# Edits to an antibody Fv against a secreted protein

The target was a secreted protein, or possibly one domain of it.

Target sequence: MVTDQPVAVLPPAADGGRRVRIGGRYVGIAYGLLDVAAFVQEAGLQDWDEMDVVQSSLIDWQGGGPEAWGT

Starting Fv, with each chain numbered sequentially: VH: QVQLVQSGAEVRKPGASVTVSCKTSGYTFTDHEIVWVRQAPGQGLEWMGVIEAQVGVTYFAQKFKGRVTLTRDTSTSTVFMELSSLRSDDTAIYYCARLPAGLGELWGGKVEAFWGQGTLVTVSS VL: DIVMTQSPLSLPVTPGEAASISCRSSQSVLSGLGSTFLDWYLQKPGQSPQLLIYLVSNRATGVPHRFSGSGSGTEFTLKISRVEAEDVGVYYCMQSLKSPTFGQGTKVEIK

Backbone model:
Amino acid sequence: MVTDQPVAVLPPAADGGRRVRIGGRYVGIAYGLLDVAAFVQEAGLQDWDEMDVVQSSLIDWQGGGPEAWGT
Amino acid sequence: QVQLVQSGAEVRKPGASVTVSCKTSGYTFTDHEIVWVRQAPGQGLEWMGVIEAQVGVTYFAQKFKGRVTLTRDTSTSTVFMELSSLRSDDTAIYYCARLPAGLGELWGGKVEAFWGQGTLVTVSS
Amino acid sequence: DIVMTQSPLSLPVTPGEAASISCRSSQSVLSGLGSTFLDWYLQKPGQSPQLLIYLVSNRATGVPHRFSGSGSGTEFTLKISRVEAEDVGVYYCMQSLKSPTFGQGTKVEIK
């Protein structure tokens, strides 16, 4: 589902990554919080760190929170 | 070379279902999404839905929610679009596409879209 | 849904002349992250659509420099500086900020 939040992080996948959408666009595969931060920076926002990613209300975490990565 | 090759034309009666396949090649299937777009005769493009190939997460335009099912087979790099409860106004060319991912600069400096050849579905009594 | 409205819907042109196509969105297509999710596609007669412009003003790979895009907020323009015969077809704007939607199309044809 396309969400009203600008960033969606999809459920963890079997390849160890989480797909990321910004708006209605698929932007790539994140393997951790820094990758999500990199995608947000490429979307034109200021430098984000891991804490910004964890705390931001702009991110819709699907199928697992910011701590759910891998396996 | 990236290619999306769709199954052939279909004719159905109202109330039936149809499935269109989209076989992809030339790229890593599970790294991308496939979008479905249709075009009724003489009309414009209409976005229907999208499937993310690795996890299988789907999104649909509200108009099609409940009638469209998107699935994929990662072993054959193929996406399937099923449209049910067909009506005569579902007569259209149905396209699968890999639209640009990323924000324009992420993958090799190239920004490209790839479209299937289209599949005509005719719904008539 | 965000409604995309194009004008004109039909645009006869003489080769070598400039062409301009407008696209208006019913609400802003600027994301909360600063990107404007507005793209332009061309569908030549009998062909599948092809990407021309992404994110308002960026040409897709292989797209000639005579195509340019501009705009912000709810108002967007595609310009063709010198129309060639191969440019005939239907041009669509598309937003992808929310559930993606296309404009109705602008048919460009040689007069």

All structures and binding changes were computed rather than measured, and reflect a prediction of how well each variant's interface would form.

## Round 1: heavy-chain L106Y

Heavy-chain L106, in CDR-H3, rested against F39 and E42 of the target helix. L106Y was predicted to make the Fv a tighter binder than the starting design, and the variant became the current lead.

The tyrosine kept the contact with target F39, reached strand residues G28 and I29, and hydrogen-bonded to the I29 backbone. Nearby, the backbone of heavy-chain G102 gained a hydrogen bond to target R25, as did those of G104 and E105 to target E42. A ring with a polar tip probably suited this site by bridging helix and strand and settling the loop.

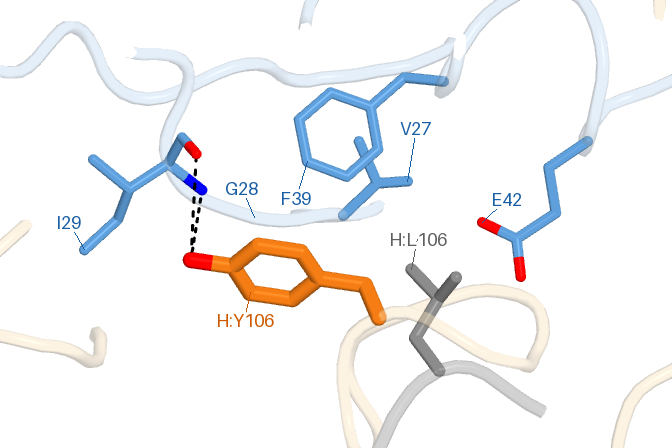
Heavy-chain L106Y, with the old side chain in gray, the new one in orange, and target V27, G28, I29, F39 and E42 in blue. These views use one predicted model apiece and draw its polar contacts as dashes; the text counts only contacts that most of the models share.

## Round 2: heavy-chain V57A

Heavy-chain V57, in CDR-H2, made a hydrophobic contact with target L10. For V57A, predicted affinity was far lower than for the current lead, and the edit was discarded.

The variant could not be placed reliably on the target, so its contacts were unknown. Alanine may have been too short to cover L10.

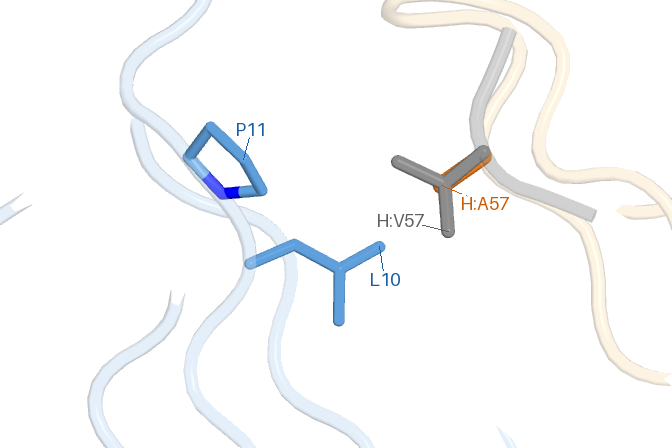
Heavy-chain V57A beside target L10 and P11.

## Round 3: heavy-chain G104L

Heavy-chain G104, in CDR-H3, hydrogen-bonded through its backbone to target E42. There was reason to expect that G104L would make binding much weaker, and the current lead was retained.

The leucine touched target F39 instead. Heavy-chain G102 and E105 lost their backbone hydrogen bonds to target R25 and E42, and Y106 left target G28. The loop probably depended on the small size or backbone freedom of glycine to lie close to the target.

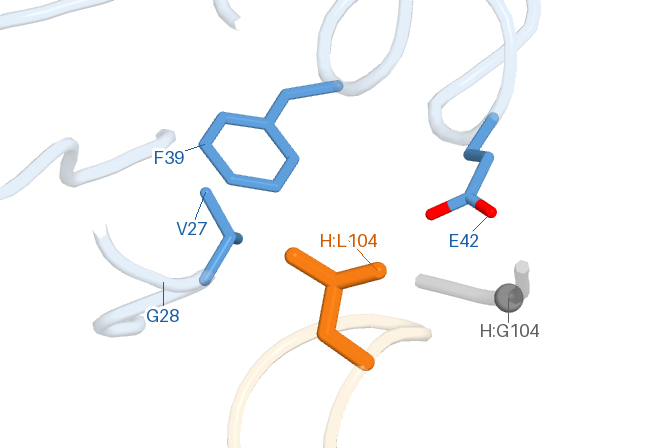
Heavy-chain G104L near target V27, G28, F39 and E42, with the old binder laid onto the new pose.

## Round 4: light-chain G32E

Light-chain G32, in CDR-L1, only grazed target L45. Variant G32E behaved in the prediction as an improved binder and became the current lead.

The glutamate lay against target P6 and formed no salt bridge. The added contact may have contributed, although it did not explain why glutamate in particular should suit the site.

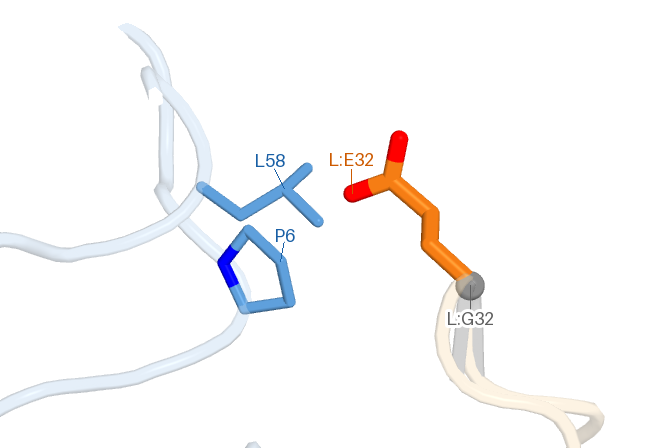
Light-chain G32E near target P6 and L58.

## Round 5: heavy-chain W107R

Heavy-chain W107, in CDR-H3, lay against target Y26 and hydrogen-bonded to the backbone of target V27. Applied to the current lead, W107R was predicted to disfavor binding and was not kept.

The arginine formed a salt bridge with target E42 in place of the strand contacts. Heavy-chain E105 lost its backbone hydrogen bond to E42, and Y106 lost both its contact with target G28 and its bond to target I29. The charge pair apparently could not replace the indole, which offered the strand a broad face and a hydrogen-bond donor together.

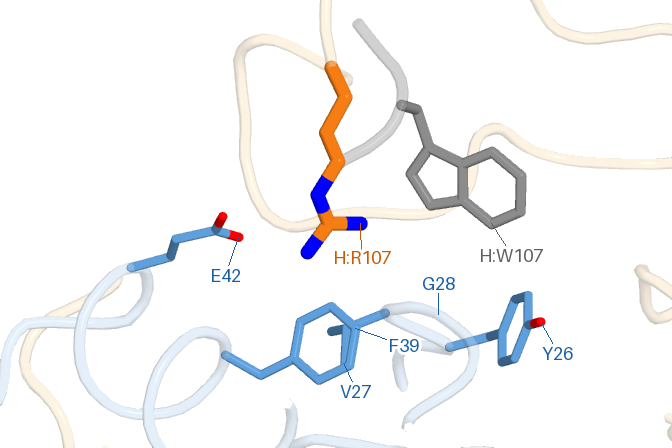
Heavy-chain W107R with target Y26, V27, G28, F39 and E42.

## Round 6: heavy-chain L103F

Heavy-chain L103, in CDR-H3, sat between target V27 on the strand and target E42 and A43 on the helix. L103F likely made the Fv a tighter binder, according to the prediction, and was carried forward into the current lead.

The phenylalanine preserved those contacts and extended to target I22 and R25. Its larger, flat side chain presumably filled the largely nonpolar space between strands and helix more completely.

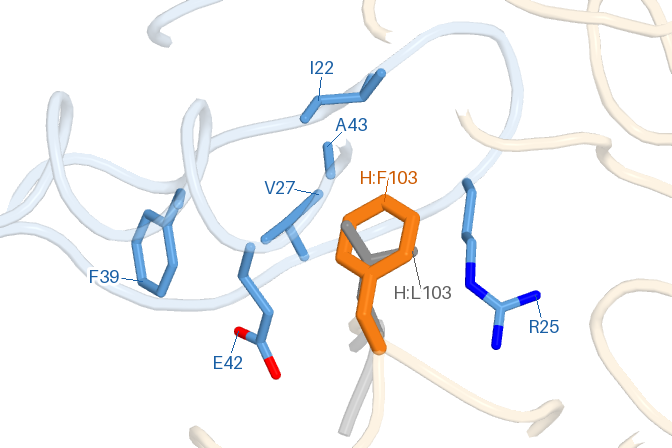
Heavy-chain L103F among target I22, R25, V27, F39, E42 and A43.

## Round 7: heavy-chain G104R

In the current lead, heavy-chain G104 made only glancing contact with target E42. The computed affinity of variant G104R was far lower, and the glycine stayed.

The arginine formed a salt bridge with E42, but the backbone hydrogen bonds of heavy-chain G102 and E105 to target R25 and E42 disappeared, as they had with leucine. Heavy-chain F103 also lost touch with R25. Similar damage from a nonpolar and a charged residue suggested that the problem was bulk or backbone geometry.

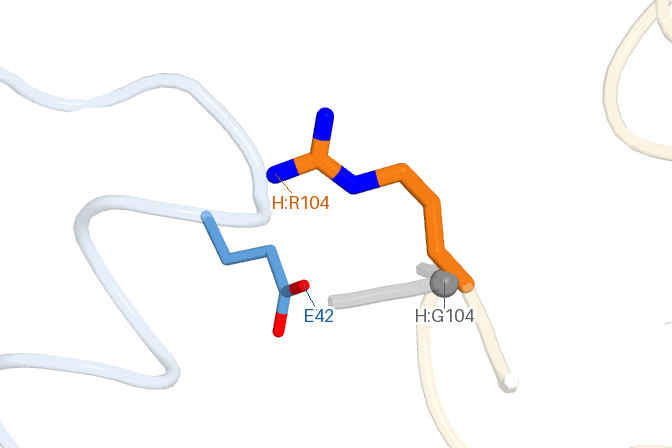
Heavy-chain G104R beside target E42.

## Round 8: heavy-chain D31N

Heavy-chain D31, in CDR-H1, touched target I29, hydrogen-bonded through its backbone to target Y26, and lay near the like charge of target D15. D31N was expected to make binding neither stronger nor weaker, and the current lead stood.

The asparagine kept the Y26 and I29 contacts and removed the like-charge pairing. Heavy-chain Q54 gained contact with target D15, while F103 lost contact with target R25. Either the repulsion had been minor or these shifts offset its removal.

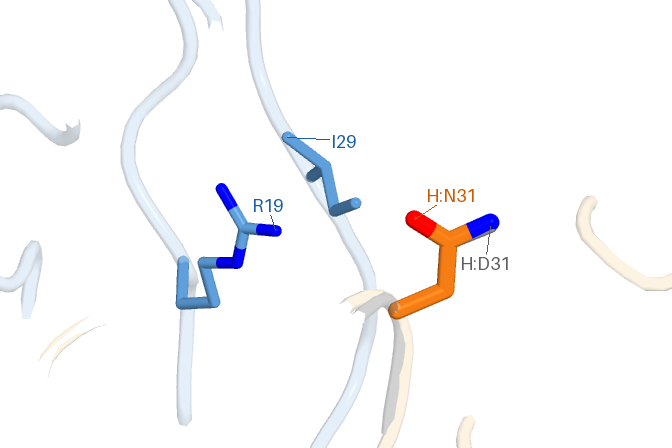
Heavy-chain D31N near target R19 and I29.

## Round 9: light-chain S35V

Light-chain S35, in CDR-L1, hydrogen-bonded to the backbone of target A43 through both its own backbone and its hydroxyl. Variant S35V was modelled as a binder about equivalent to the current lead and was not adopted.

The valine retained the backbone bond and traded the hydroxyl bond for nonpolar contact with A43, while heavy-chain F103 lost contact with target R25. The exchange appeared roughly even, suggesting that the hydroxyl was dispensable.

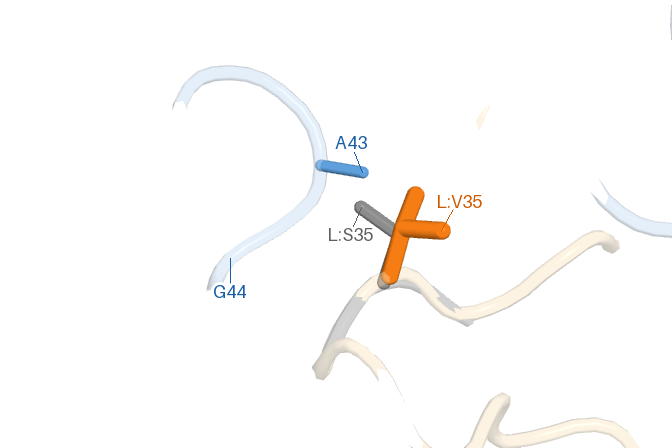
Light-chain S35V beside target A43 and G44.

## Round 10: light-chain S96G

Light-chain S96, in CDR-L3, shared a backbone-to-backbone hydrogen bond with target G24. In the prediction, S96G disfavored binding relative to the current lead, so the serine was retained.

The bond to G24 survived, and heavy-chain D31 even gained a salt bridge with target R19. The contacts therefore did not explain the decline. Glycine may have made the loop more flexible and costlier to order.

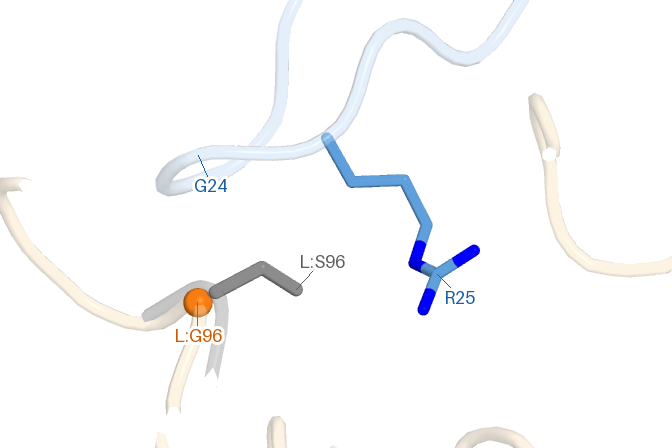
Light-chain S96G beside target G24 and R25.

## Round 11: light-chain S99D

Light-chain S99, in CDR-L3, had no persistent contact with the target. S99D was predicted to leave the Fv neither tighter nor looser as a binder, and the current lead was unchanged.

The aspartate hydrogen-bonded to the backbone of target V2. A bond to the target's N-terminal segment, which was probably mobile and exposed to water, may have been worth little.

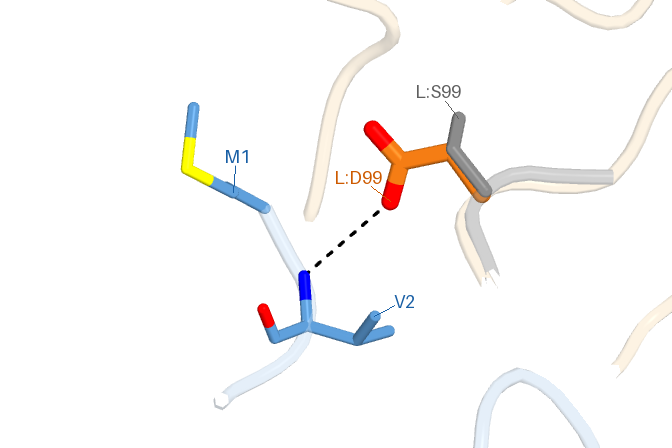
Light-chain S99D near target M1 and V2.

## Round 12: light-chain F37V

Light-chain F37, in CDR-L1, lay against target I22 and R25. Predicted affinity for variant F37V was similar to that of the current lead, and the edit was not taken forward.

The valine still touched R25 but no longer reached I22. Light-chain S35 and S96 gained contact with target A43 and G24, respectively, and heavy-chain W107 lost contact with target G28. Closer packing by the neighbors may have compensated for the missing ring.

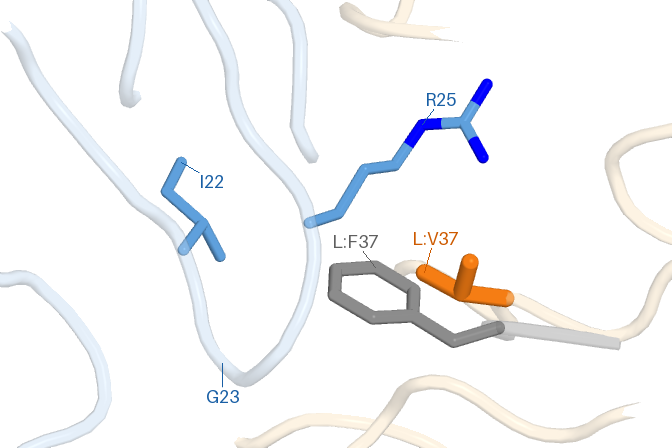
Light-chain F37V with target I22, G23 and R25.

## Round 13: light-chain E32H

Light-chain E32, introduced in round 4, rested against target P6. The prediction gave reason to expect weaker binding with E32H, and the glutamate stayed in the current lead.

The histidine also touched P6, so that contact could not account for the difference. Glutamate's advantage over both glycine and histidine may have come from its charge or its effect on the loop's shape.

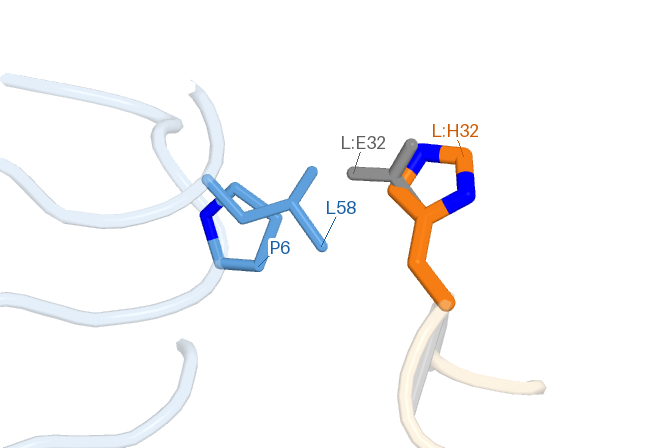
Light-chain E32H near target P6 and L58.

## Round 14: heavy-chain E33L

Heavy-chain E33, in CDR-H1, formed a salt bridge with target R21 and lay against target Y26. Variant E33L behaved computationally as a severely compromised binder and was discarded.

No dependable bound arrangement emerged. Leucine could not pair with R21 and would probably have left that charge without a partner inside the interface.

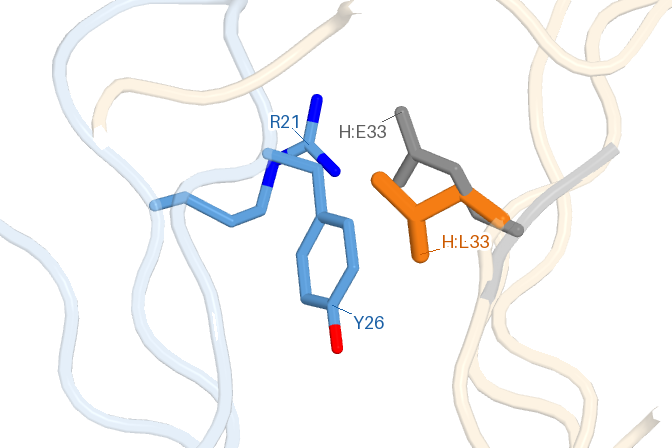
Heavy-chain E33L near target R21 and Y26, with the variant laid onto the earlier design's pose.

## Round 15: heavy-chain W107F

In the current lead, heavy-chain W107 touched target Y26 and G28 and hydrogen-bonded to the backbone of target V27. W107F was computed to disfavor binding, and the tryptophan was kept.

The phenylalanine made no lasting target contact. Heavy-chain F103 left target R25 and E105 lost its backbone bond to target E42, although V55 gained contact with target P11. Together with the arginine result, this suggested that neither a ring nor a donor sufficed alone, and that the indole's shape mattered.

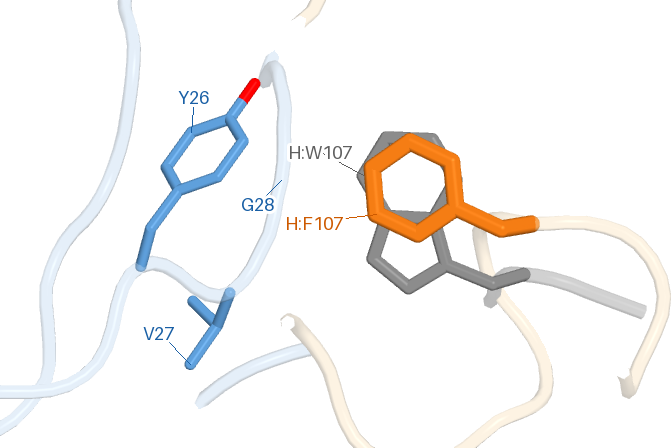
Heavy-chain W107F beside target Y26, V27 and G28.

## Round 16: heavy-chain D31E

Heavy-chain D31 still touched target I29, bonded through its backbone to target Y26, and sat near target D15. D31E was predicted to bind about as tightly as the current lead and was not adopted.

The glutamate preserved the Y26 and I29 contacts without the close approach to D15, while heavy-chain W107 lost contact with target G28. As with asparagine, easing the like-charge pairing brought no evident benefit, perhaps because this position worked mainly through its backbone.

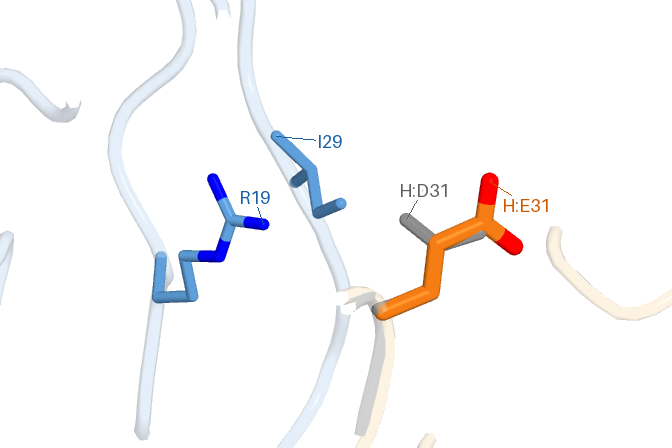
Heavy-chain D31E near target R19 and I29.

## Final design

The best design combined heavy-chain L103F/L106Y with light-chain G32E. Its interface was modelled with confidence, and it was predicted to bind far better than the starting Fv.

Final sequence: VH: QVQLVQSGAEVRKPGASVTVSCKTSGYTFTDHEIVWVRQAPGQGLEWMGVIEAQVGVTYFAQKFKGRVTLTRDTSTSTVFMELSSLRSDDTAIYYCARLPAGFGEYWGGKVEAFWGQGTLVTVSS VL: DIVMTQSPLSLPVTPGEAASISCRSSQSVLSELGSTFLDWYLQKPGQSPQLLIYLVSNRATGVPHRFSGSGSGTEFTLKISRVEAEDVGVYYCMQSLKSPTFGQGTKVEIK

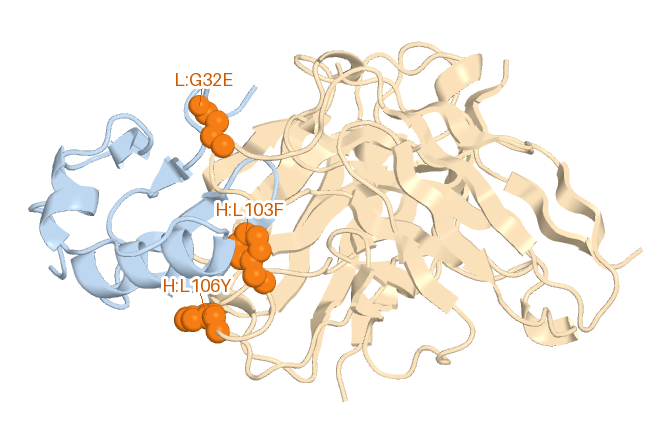
The final complex, with the target in pale blue, the binder in pale orange, and the side chains that differ from the start as orange spheres.

## What the predictions favored for this target

The predictions favored an aromatic CDR-H3 fitted between the target's R25–I29 strand and F39–A43 helix. Heavy-chain position 103 preferred phenylalanine to leucine, position 106 preferred tyrosine, and position 107 did best with tryptophan. The latter two combined ring contacts with hydrogen bonds to the target backbone. Glycine was strongly favored at heavy-chain 104, apparently because it let the loop's backbone bond to target R25 and E42.

Beyond that loop, the predictions favored an acid at heavy-chain 33 facing target R21, a nonpolar side chain larger than alanine at heavy-chain 57 against target L10, glutamate at light-chain 32 beside target P6, and serine over glycine at light-chain 96. Heavy-chain 31 and light-chain 35, 37 and 99 tolerated the edits tried. Several prominent contacts went untested: the salt bridges from heavy-chain E52 to target R19 and light-chain D39 to target R25, and the hydrophobic contacts of light-chain L33 with target P6, V7, I22, V40, A43 and L45.

The changes to avoid, by these predictions, were adding bulk at heavy-chain 104, removing the charge at heavy-chain 33, shortening heavy-chain 57 and replacing the indole at heavy-chain 107. Neither new salt bridge to target E42 made up for the accompanying loss of CDR-H3 packing and backbone hydrogen bonds.